The target is a DUF1579 domain-containing protein from Actinomycetota.

Target sequence: MTAAGTDAFDFLHGRWQVHNRKLRDVTDPGCHDWVDFDATSEVRPVQHGLGNVDLMEVPDPPDGPPFEGLSLRLYDPTSGTWRIWWSSTRAPGRLDPPVVGRFTSDRGVFDCADVLGGRPVLVRFEWRADPDTPLWQQSFSFDDGASWTPNWTMSFSRVAGSAQPDRRPVRAG

Starting nanobody (VHH), numbered sequentially like the target: DVQLQESGGGLVQAGGSLRLSCAASGSLSDVSSTGWWRQAPGKEREFVARIRRYSFGDLADSVKGRFTISIDSAENTLALQMNRLKPEDTAVYYCFAELEKIYWGQGTQVTVSS

Predicted complex (target, then binder):
Amino acid sequence: MTAAGTDAFDFLHGRWQVHNRKLRDVTDPGCHDWVDFDATSEVRPVQHGLGNVDLMEVPDPPDGPPFEGLSLRLYDPTSGTWRIWWSSTRAPGRLDPPVVGRFTSDRGVFDCADVLGGRPVLVRFEWRADPDTPLWQQSFSFDDGASWTPNWTMSFSRVAGSAQPDRRPVRAG
Amino acid sequence: DVQLQESGGGLVQAGGSLRLSCAASGSLSDVSSTGWWRQAPGKEREFVARIRRYSFGDLADSVKGRFTISIDSAENTLALQMNRLKPEDTAVYYCFAELEKIYWGQGTQVTVSS
């Protein structure tokens, strides 16, 4: 097990301001309508460092009411990879299919294959593990990995000035 | 082709709640989006709510804080929980699922009495 195994996401622990830039419809190849919105994120280790949970609060999204996003990241020591699931209060009770991957140096690449709107698609998350300004990007490939179209970025900046003085309570469920 | 069938409509007093369901003949996990539109008499069809994969869902401003959309993957149904209903919510509610094209249900009537 390398130092990049269970500690690969350690750069992301803590509280963040997150600027989102996202295509309004990530599944429409003809969409050119980008929207911007801000969020806060809190990332905590779970399972003794074999995973982490990321709670993202979006108080003023571009369409609709405030929501919370949840990312669950779990390390699999058998394969040396991480799985990443997404859920939100906009789709209660469901998880998206996980993306699977790992870091090489400061770049993490995580993929899954899916079918969206009857079309085969590859879904990619990319992380840049910068300790001060990490970056996340989602991209799709509709041509089996030959080309990739970015459709969502998250730019993180660490919450300045304090430890976490106003911590949100853990909720049941 | 995907077939969609709404249920759960009816008459409810203002301030009440109603839960709509939409049963789908194909897997809702494979759609690019799924959700609800509504049409009141004499008005154009208007957006209510939708869920999108690898994204987040949308709710119309007129229903935010009152309506919740969800998928029950085990039952392969789309649901719309409608709380604090107002007479202005009276409409035929249509579910939809977007695959290679948009499939629509036949609609279910919701009537909110004052």

All structures and binding effects below are computed predictions, and none has been measured.

### Mutant 1: D30S

The binder's Asp30, in CDR1, has no steady contact with the target. With serine there, predicted affinity is about the same, so the parent (the best design so far) stays. Ser30 makes no steady contact either, although binder Ser70 now rests against target Pro92. The negative charge appears to matter little here.

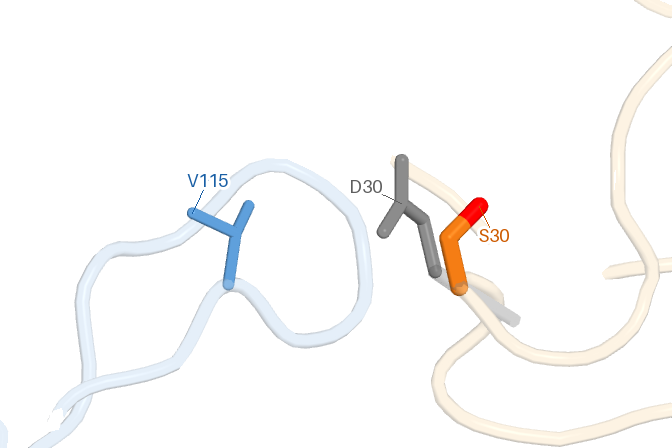
D30S near target Val115, with the old side chain gray, the new one orange and the target blue. In every panel, a dashed line is a polar contact in that particular model; the discussion ignores those that don't recur across predictions.

### Mutant 2: V31A

Val31, next along the binder's CDR1, also lacks a lasting contact. Alanine scores level with the parent and is not kept. Its backbone hydrogen-bonds to target Arg94, while binder Tyr54 loses its packing on target Pro97, and these small shifts may cancel.

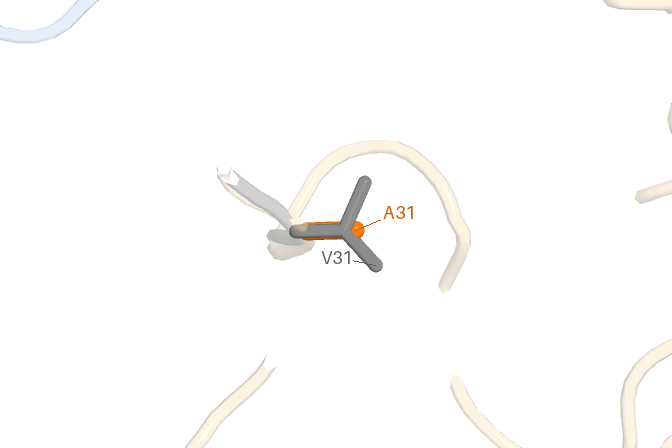
V31A, with the old binder laid onto the new pose and no target residue close enough to draw.

### Mutant 3: F56D

The binder's Phe56, in CDR2, sits against target Lys22, Phe37, Phe67, Arg90 and Trp152. The aspartate mutant is predicted to bind far worse, with no reliable placement on the target. A short, charged side chain probably cannot fill this aromatic pocket, and burying it would cost it its surrounding water, even with basic residues nearby.

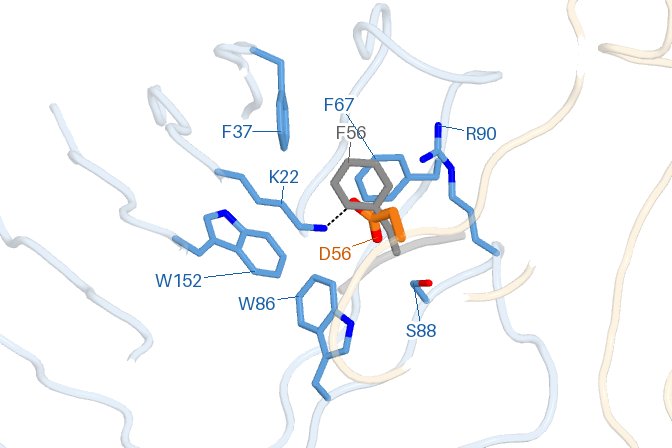
F56D among target Lys22, Phe37, Phe67, Arg90 and Trp152.

### Mutant 4: D58P

Asp58, in the binder's CDR2, only grazes target Arg90. Proline sharply decreases predicted affinity and leaves the binding position uncertain. So faint a contact hardly explains that. Proline restricts the backbone and lacks an amide hydrogen, so it may distort the stretch that presents Phe56.

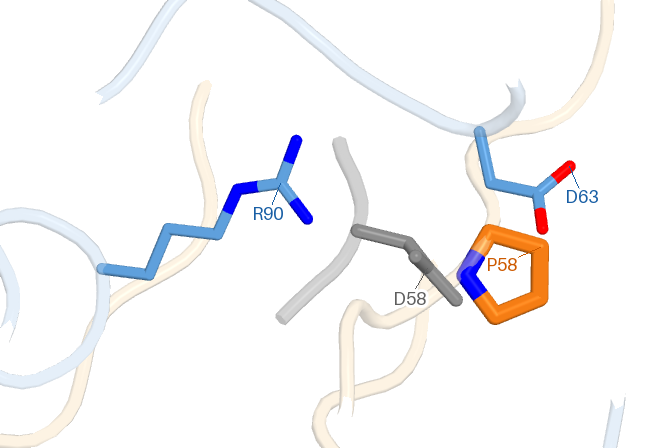
D58P beside target Asp63 and Arg90.

### Mutant 5: I51D

At the start of CDR2, the binder's Ile51 leans on target Ala91. Aspartate scores below the parent, and the complex cannot be modelled with confidence. A carboxylate is a poor partner for alanine's methyl group, and the isoleucine may also support the loop from within.

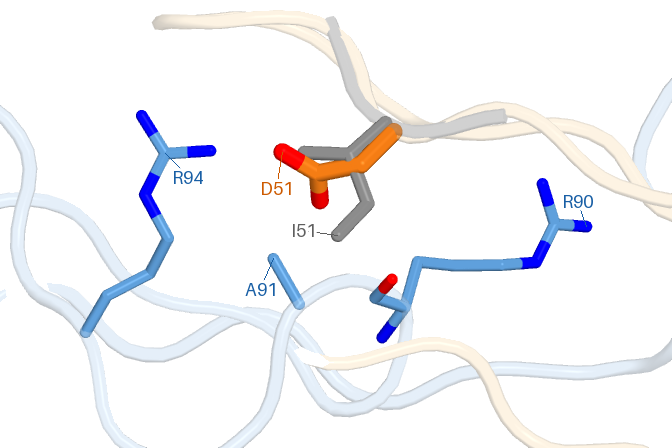
I51D laid onto the parent's pose, near target Arg90, Ala91 and Arg94.

### Mutant 6: F56M

Methionine now replaces the binder's Phe56, the ring lying against target Phe37, Phe67 and Trp152. This mutant scores far below the parent and has no trustworthy pose. Taken with F56D, that suggests hydrophobicity alone is not enough: the pocket seems to need a flat, rigid ring.

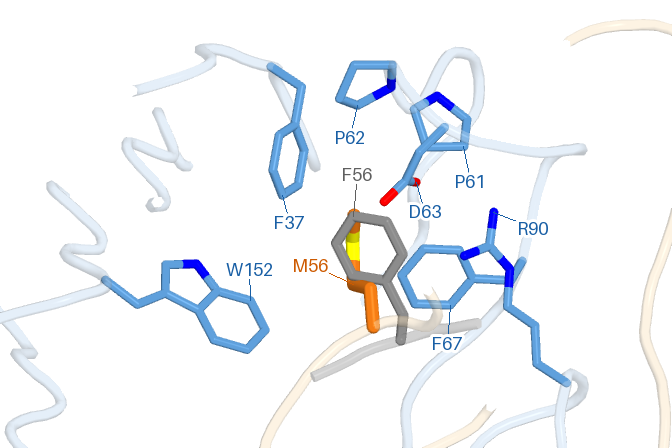
F56M among target Phe37, Phe67, Arg90 and Trp152.

### Mutant 7: S55R

The binder's Ser55, in CDR2, hydrogen-bonds to target Lys22 and, through its backbone, to target Trp86. Predicted affinity decreases steeply with arginine, and no clear binding mode emerges. Arginine is probably too long for the space, and it would bring a positive charge close to the lysine.

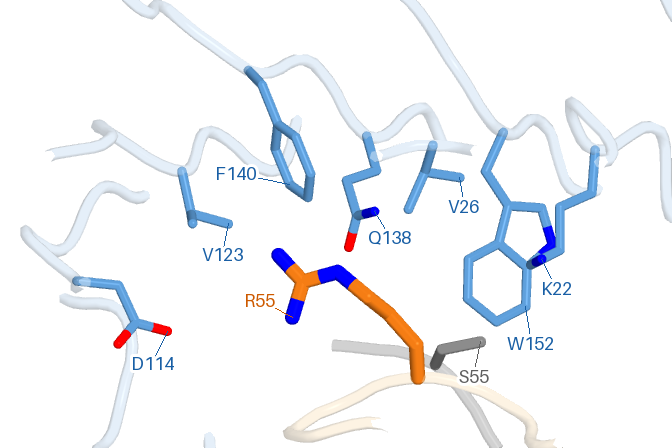
S55R near target Lys22, Asp114, Gln138 and Trp152.

### Mutant 8: I51E

Glutamate takes the place of binder Ile51, which touches target Ala91. The mutant is predicted to bind worse, and its placement is doubtful. Both acids fare poorly despite their different reach, which points to added charge or lost hydrophobic bulk as the likely problem.

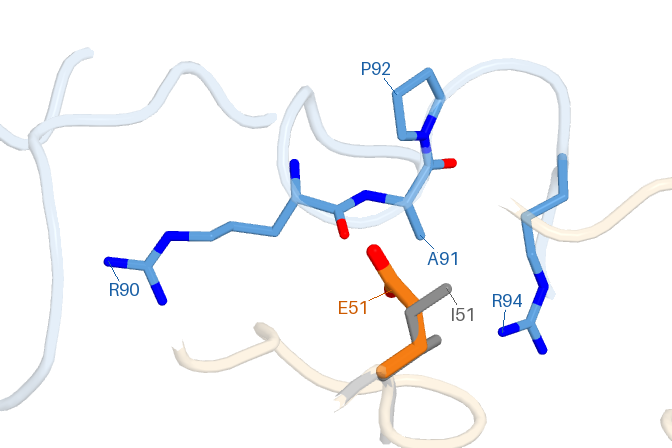
I51E laid onto the parent's pose, near target Arg90, Ala91, Pro92 and Arg94.

### Mutant 9: T34Q

Thr34, in the binder's CDR1, makes no consistent target contact. With glutamine, predicted affinity increases, and T34Q becomes the parent. Gln34 hydrogen-bonds to target Arg94, and binder Arg53 no longer sits close to that like charge. The longer, neutral side chain plausibly reaches a partner that threonine cannot, and reduced repulsion may contribute too.

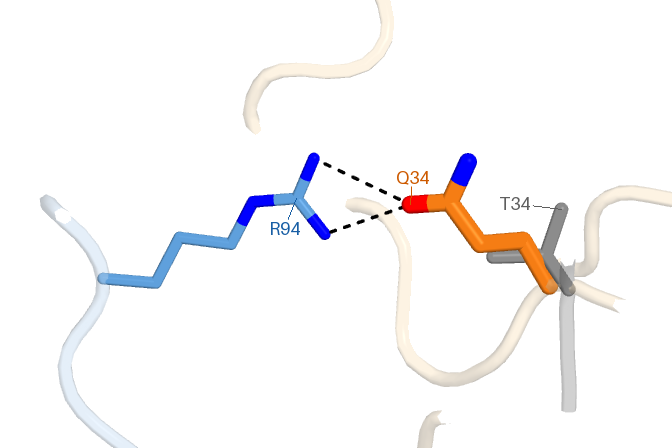
T34Q beside target Arg94.

### Mutant 10: E100S

The binder's Glu100, in CDR3, has no regular partner on the target. Serine leaves predicted affinity essentially unchanged and is not carried forward. It finds no partner either, so the position probably lies outside the interface. Elsewhere, binder Thr68 comes to rest on target Pro65 without evident benefit.

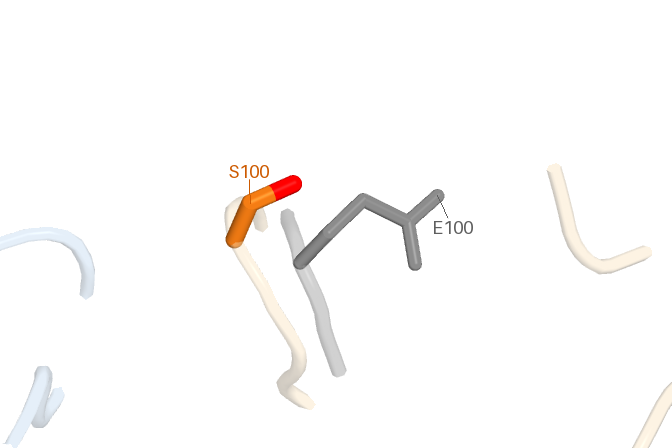
E100S, with no target residue close enough to draw.

### Mutant 11: R52L

In the current parent, the binder's CDR2 residue Arg52 lies against target Thr27. Leucine scores above that parent, making T34Q+R52L the new one. Leu52 only brushes target Val26 and Thr27, while binder Arg50 gains a hydrogen bond to Thr27. That bond may account for the gain. Removing a positive charge could also help, since Arg52 was close to target Lys22 in the starting design.

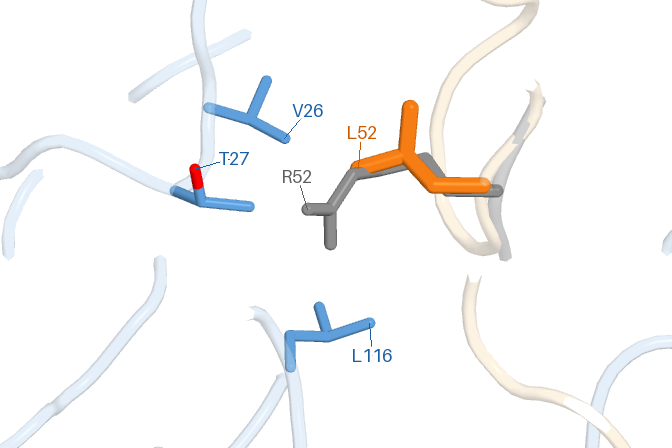
R52L near target Val26, Thr27 and Leu116.

### Mutant 12: S32A

The binder's Ser32, in CDR1, hydrogen-bonds to the backbone of target Val115. The alanine mutant is predicted to bind far worse.

Ala32 packs against target Leu116 and the binder shifts. Binder Asp30 picks up contacts with target Val115 and Gly117, and binder Arg53 bonds to the Val115 backbone. However, the hydrogen bonds from binder Gln34 to target Arg94 and from binder Arg50 to target Thr27 disappear, as does Arg53's packing on target Asp96. The serine hydroxyl seems to hold the binder where those contacts can form.

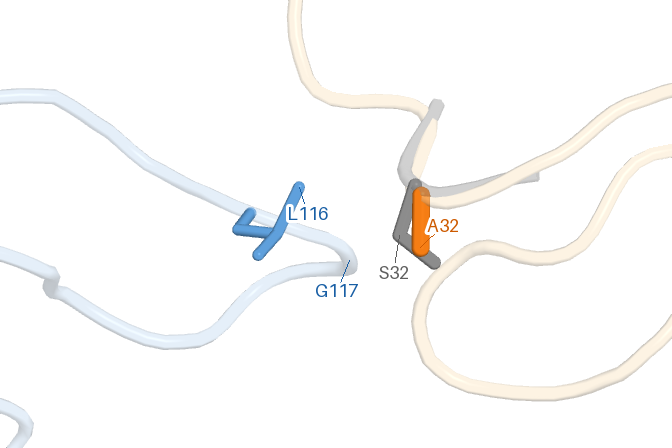
S32A near target Leu116 and Gly117, with the old binder laid onto the new pose.

### Mutant 13: Y54H

Tyr54, in the binder's CDR2, nestles among target Cys112, Asp114, Leu116, Val123 and Phe140. It hydrogen-bonds to Asp114, and its backbone bonds to target Asp96 and Gln138. Histidine brings a large decrease in predicted affinity, with no dependable pose. Its smaller, more polar ring probably underfills this mostly hydrophobic pocket and may not reach Asp114 as the tyrosine hydroxyl can.

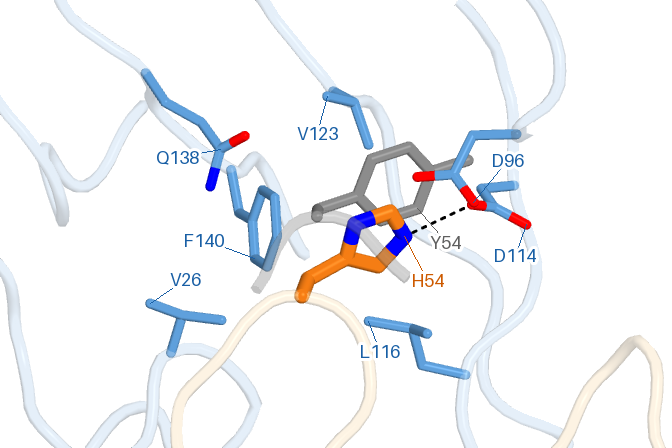
Y54H among target Asp114, Leu116, Val123 and Phe140.

### Mutant 14: R53Y

The binder's Arg53, also in CDR2, lies along target Asp96 and Pro97 and forms a salt bridge with target Asp114. Tyrosine scores far below the parent, and the prediction settles on no convincing arrangement. A neutral ring cannot make the salt bridge, which likely matters on this acidic patch.

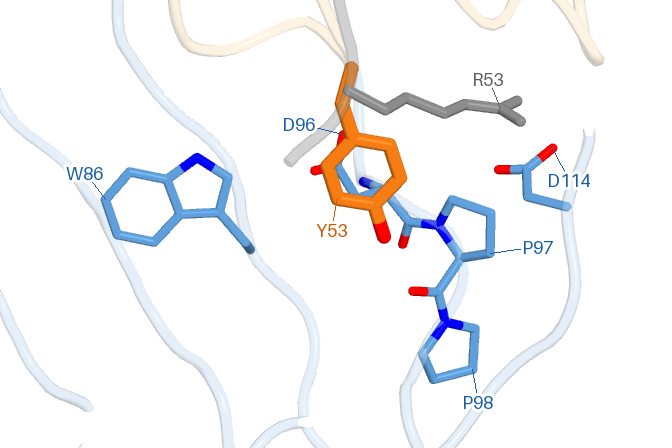
R53Y laid onto the parent's pose, near target Asp96, Pro97 and Asp114.

### Mutant 15: E98F

From CDR3, the binder's Glu98 touches target Leu116 and Gly117 and hydrogen-bonds to the backbone of Gly117 and Gly118. With phenylalanine, the binder is predicted to bind much worse and cannot be placed reliably. The carboxylate can accept bonds from the exposed amides of this glycine turn, whereas a phenyl ring cannot and may crowd it.

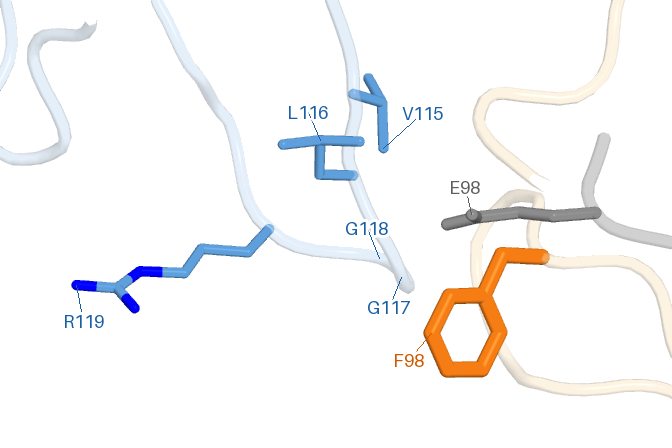
E98F beside target Leu116, Gly117 and Gly118.

### Mutant 16: L59P

Leu59, at the end of the binder's CDR2, makes only glancing contact with target Arg24 and Asp63. Proline scores about the same, so the parent stands. Pro59 packs against Asp63, apparently an even trade. The backbone here seems to accept a proline, unlike at position 58.

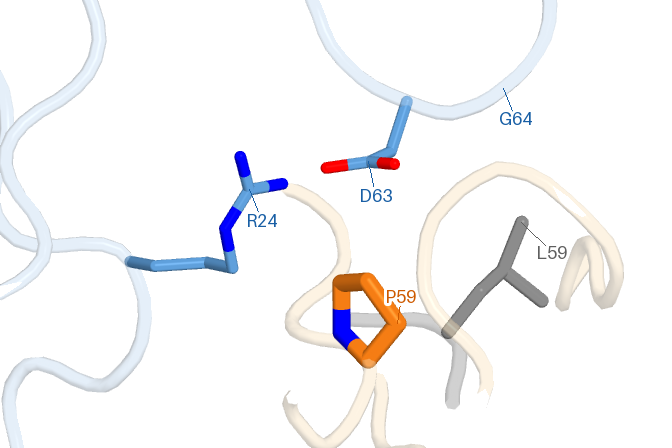
L59P near target Arg24, Asp63 and Gly64.

### Mutant 17: G57D

The binder's Gly57, in CDR2, scarcely reaches target Asp63 in the current parent. Aspartate increases predicted affinity, and the parent becomes T34Q+R52L+G57D.

Asp57 packs against target Asp63, Gly64 and Arg90 and forms a salt bridge with Arg90. In the binder's framework, Lys64 now touches Asp63 and the Ile69 backbone bonds to Arg90. In exchange, binder Phe56 loses its packing and backbone bond with Arg90, and binder Tyr54 loses its backbone bond to target Asp96. The new charge pair and the filled space probably outweigh those losses.

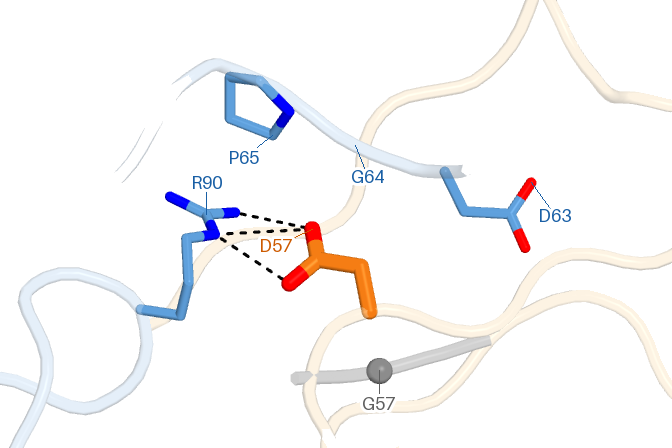
G57D among target Asp63, Gly64, Pro65 and Arg90.

### Mutant 18: R53W

Tryptophan replaces binder Arg53, which still rests on target Asp96 and Pro97 and pairs with Asp114. Predicted affinity decreases greatly, and the pose is uncertain. As with tyrosine, an aromatic surface apparently cannot stand in for a flexible, positively charged side chain.

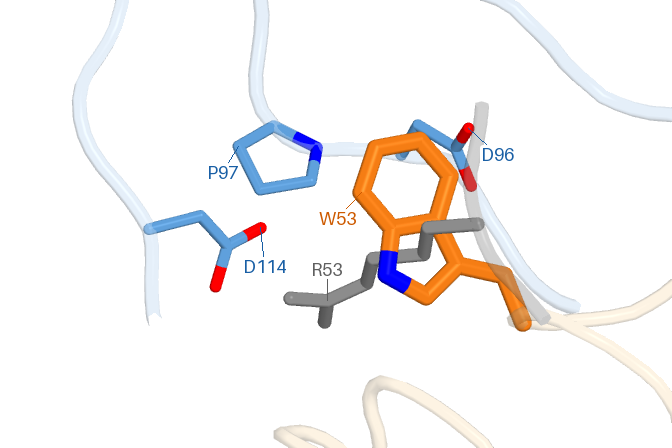
R53W laid onto the parent's pose, near target Asp96, Pro97 and Asp114.

### What this target wants from a binder

The best design is T34Q+R52L+G57D, which scores far above the start and has a confidently modelled interface.

Final sequence: DVQLQESGGGLVQAGGSLRLSCAASGSLSDVSSQGWWRQAPGKEREFVARILRYSFDDLADSVKGRFTISIDSAENTLALQMNRLKPEDTAVYYCFAELEKIYWGQGTQVTVSS

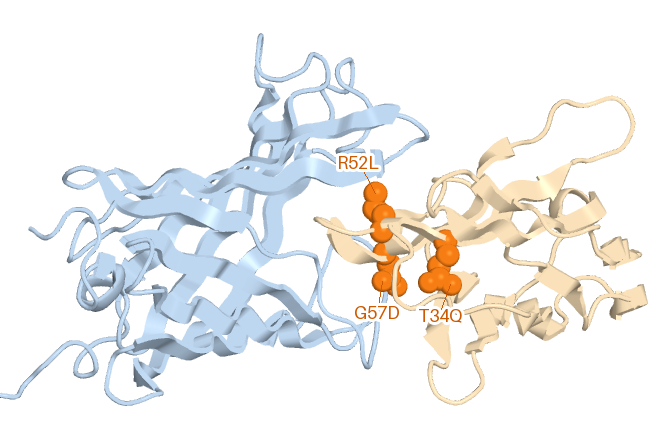
The final complex, with the target pale blue, the binder pale orange and the changed side chains as orange spheres.

The predictions favor an interface centred on the binder's CDR2. Position 53 wants a positive side chain for target Asp114. Position 54 wants tyrosine, filling the pocket at target Leu116, Val123 and Phe140 while bonding to Asp114. Position 55 suits a small polar partner for target Lys22, and position 56 an aromatic ring against target Phe37, Phe67 and Trp152.

Around that core, they favor well-placed polar groups on the binder: the Ser32 hydroxyl for the target's Val115 backbone, Glu98 for its Gly117 and Gly118 turn, Gln34 for its Arg94 and Asp57 for its Arg90. Hydrophobic side chains suit binder positions 51 and 52, and in the final model Leu52 packs against target Leu116. Binder positions 30, 31, 59 and 100 tolerate the one substitution tried at each.

The predictions argue against acids at binder position 51, aromatics at 53 or 98, histidine at 54, arginine at 55, non-aromatic side chains at 56, proline at 58 and removal of the hydroxyl at 32. Every predicted gain comes from a position with little or no contact in its parent, so the favored approach is to preserve the core and improve the complementarity around it.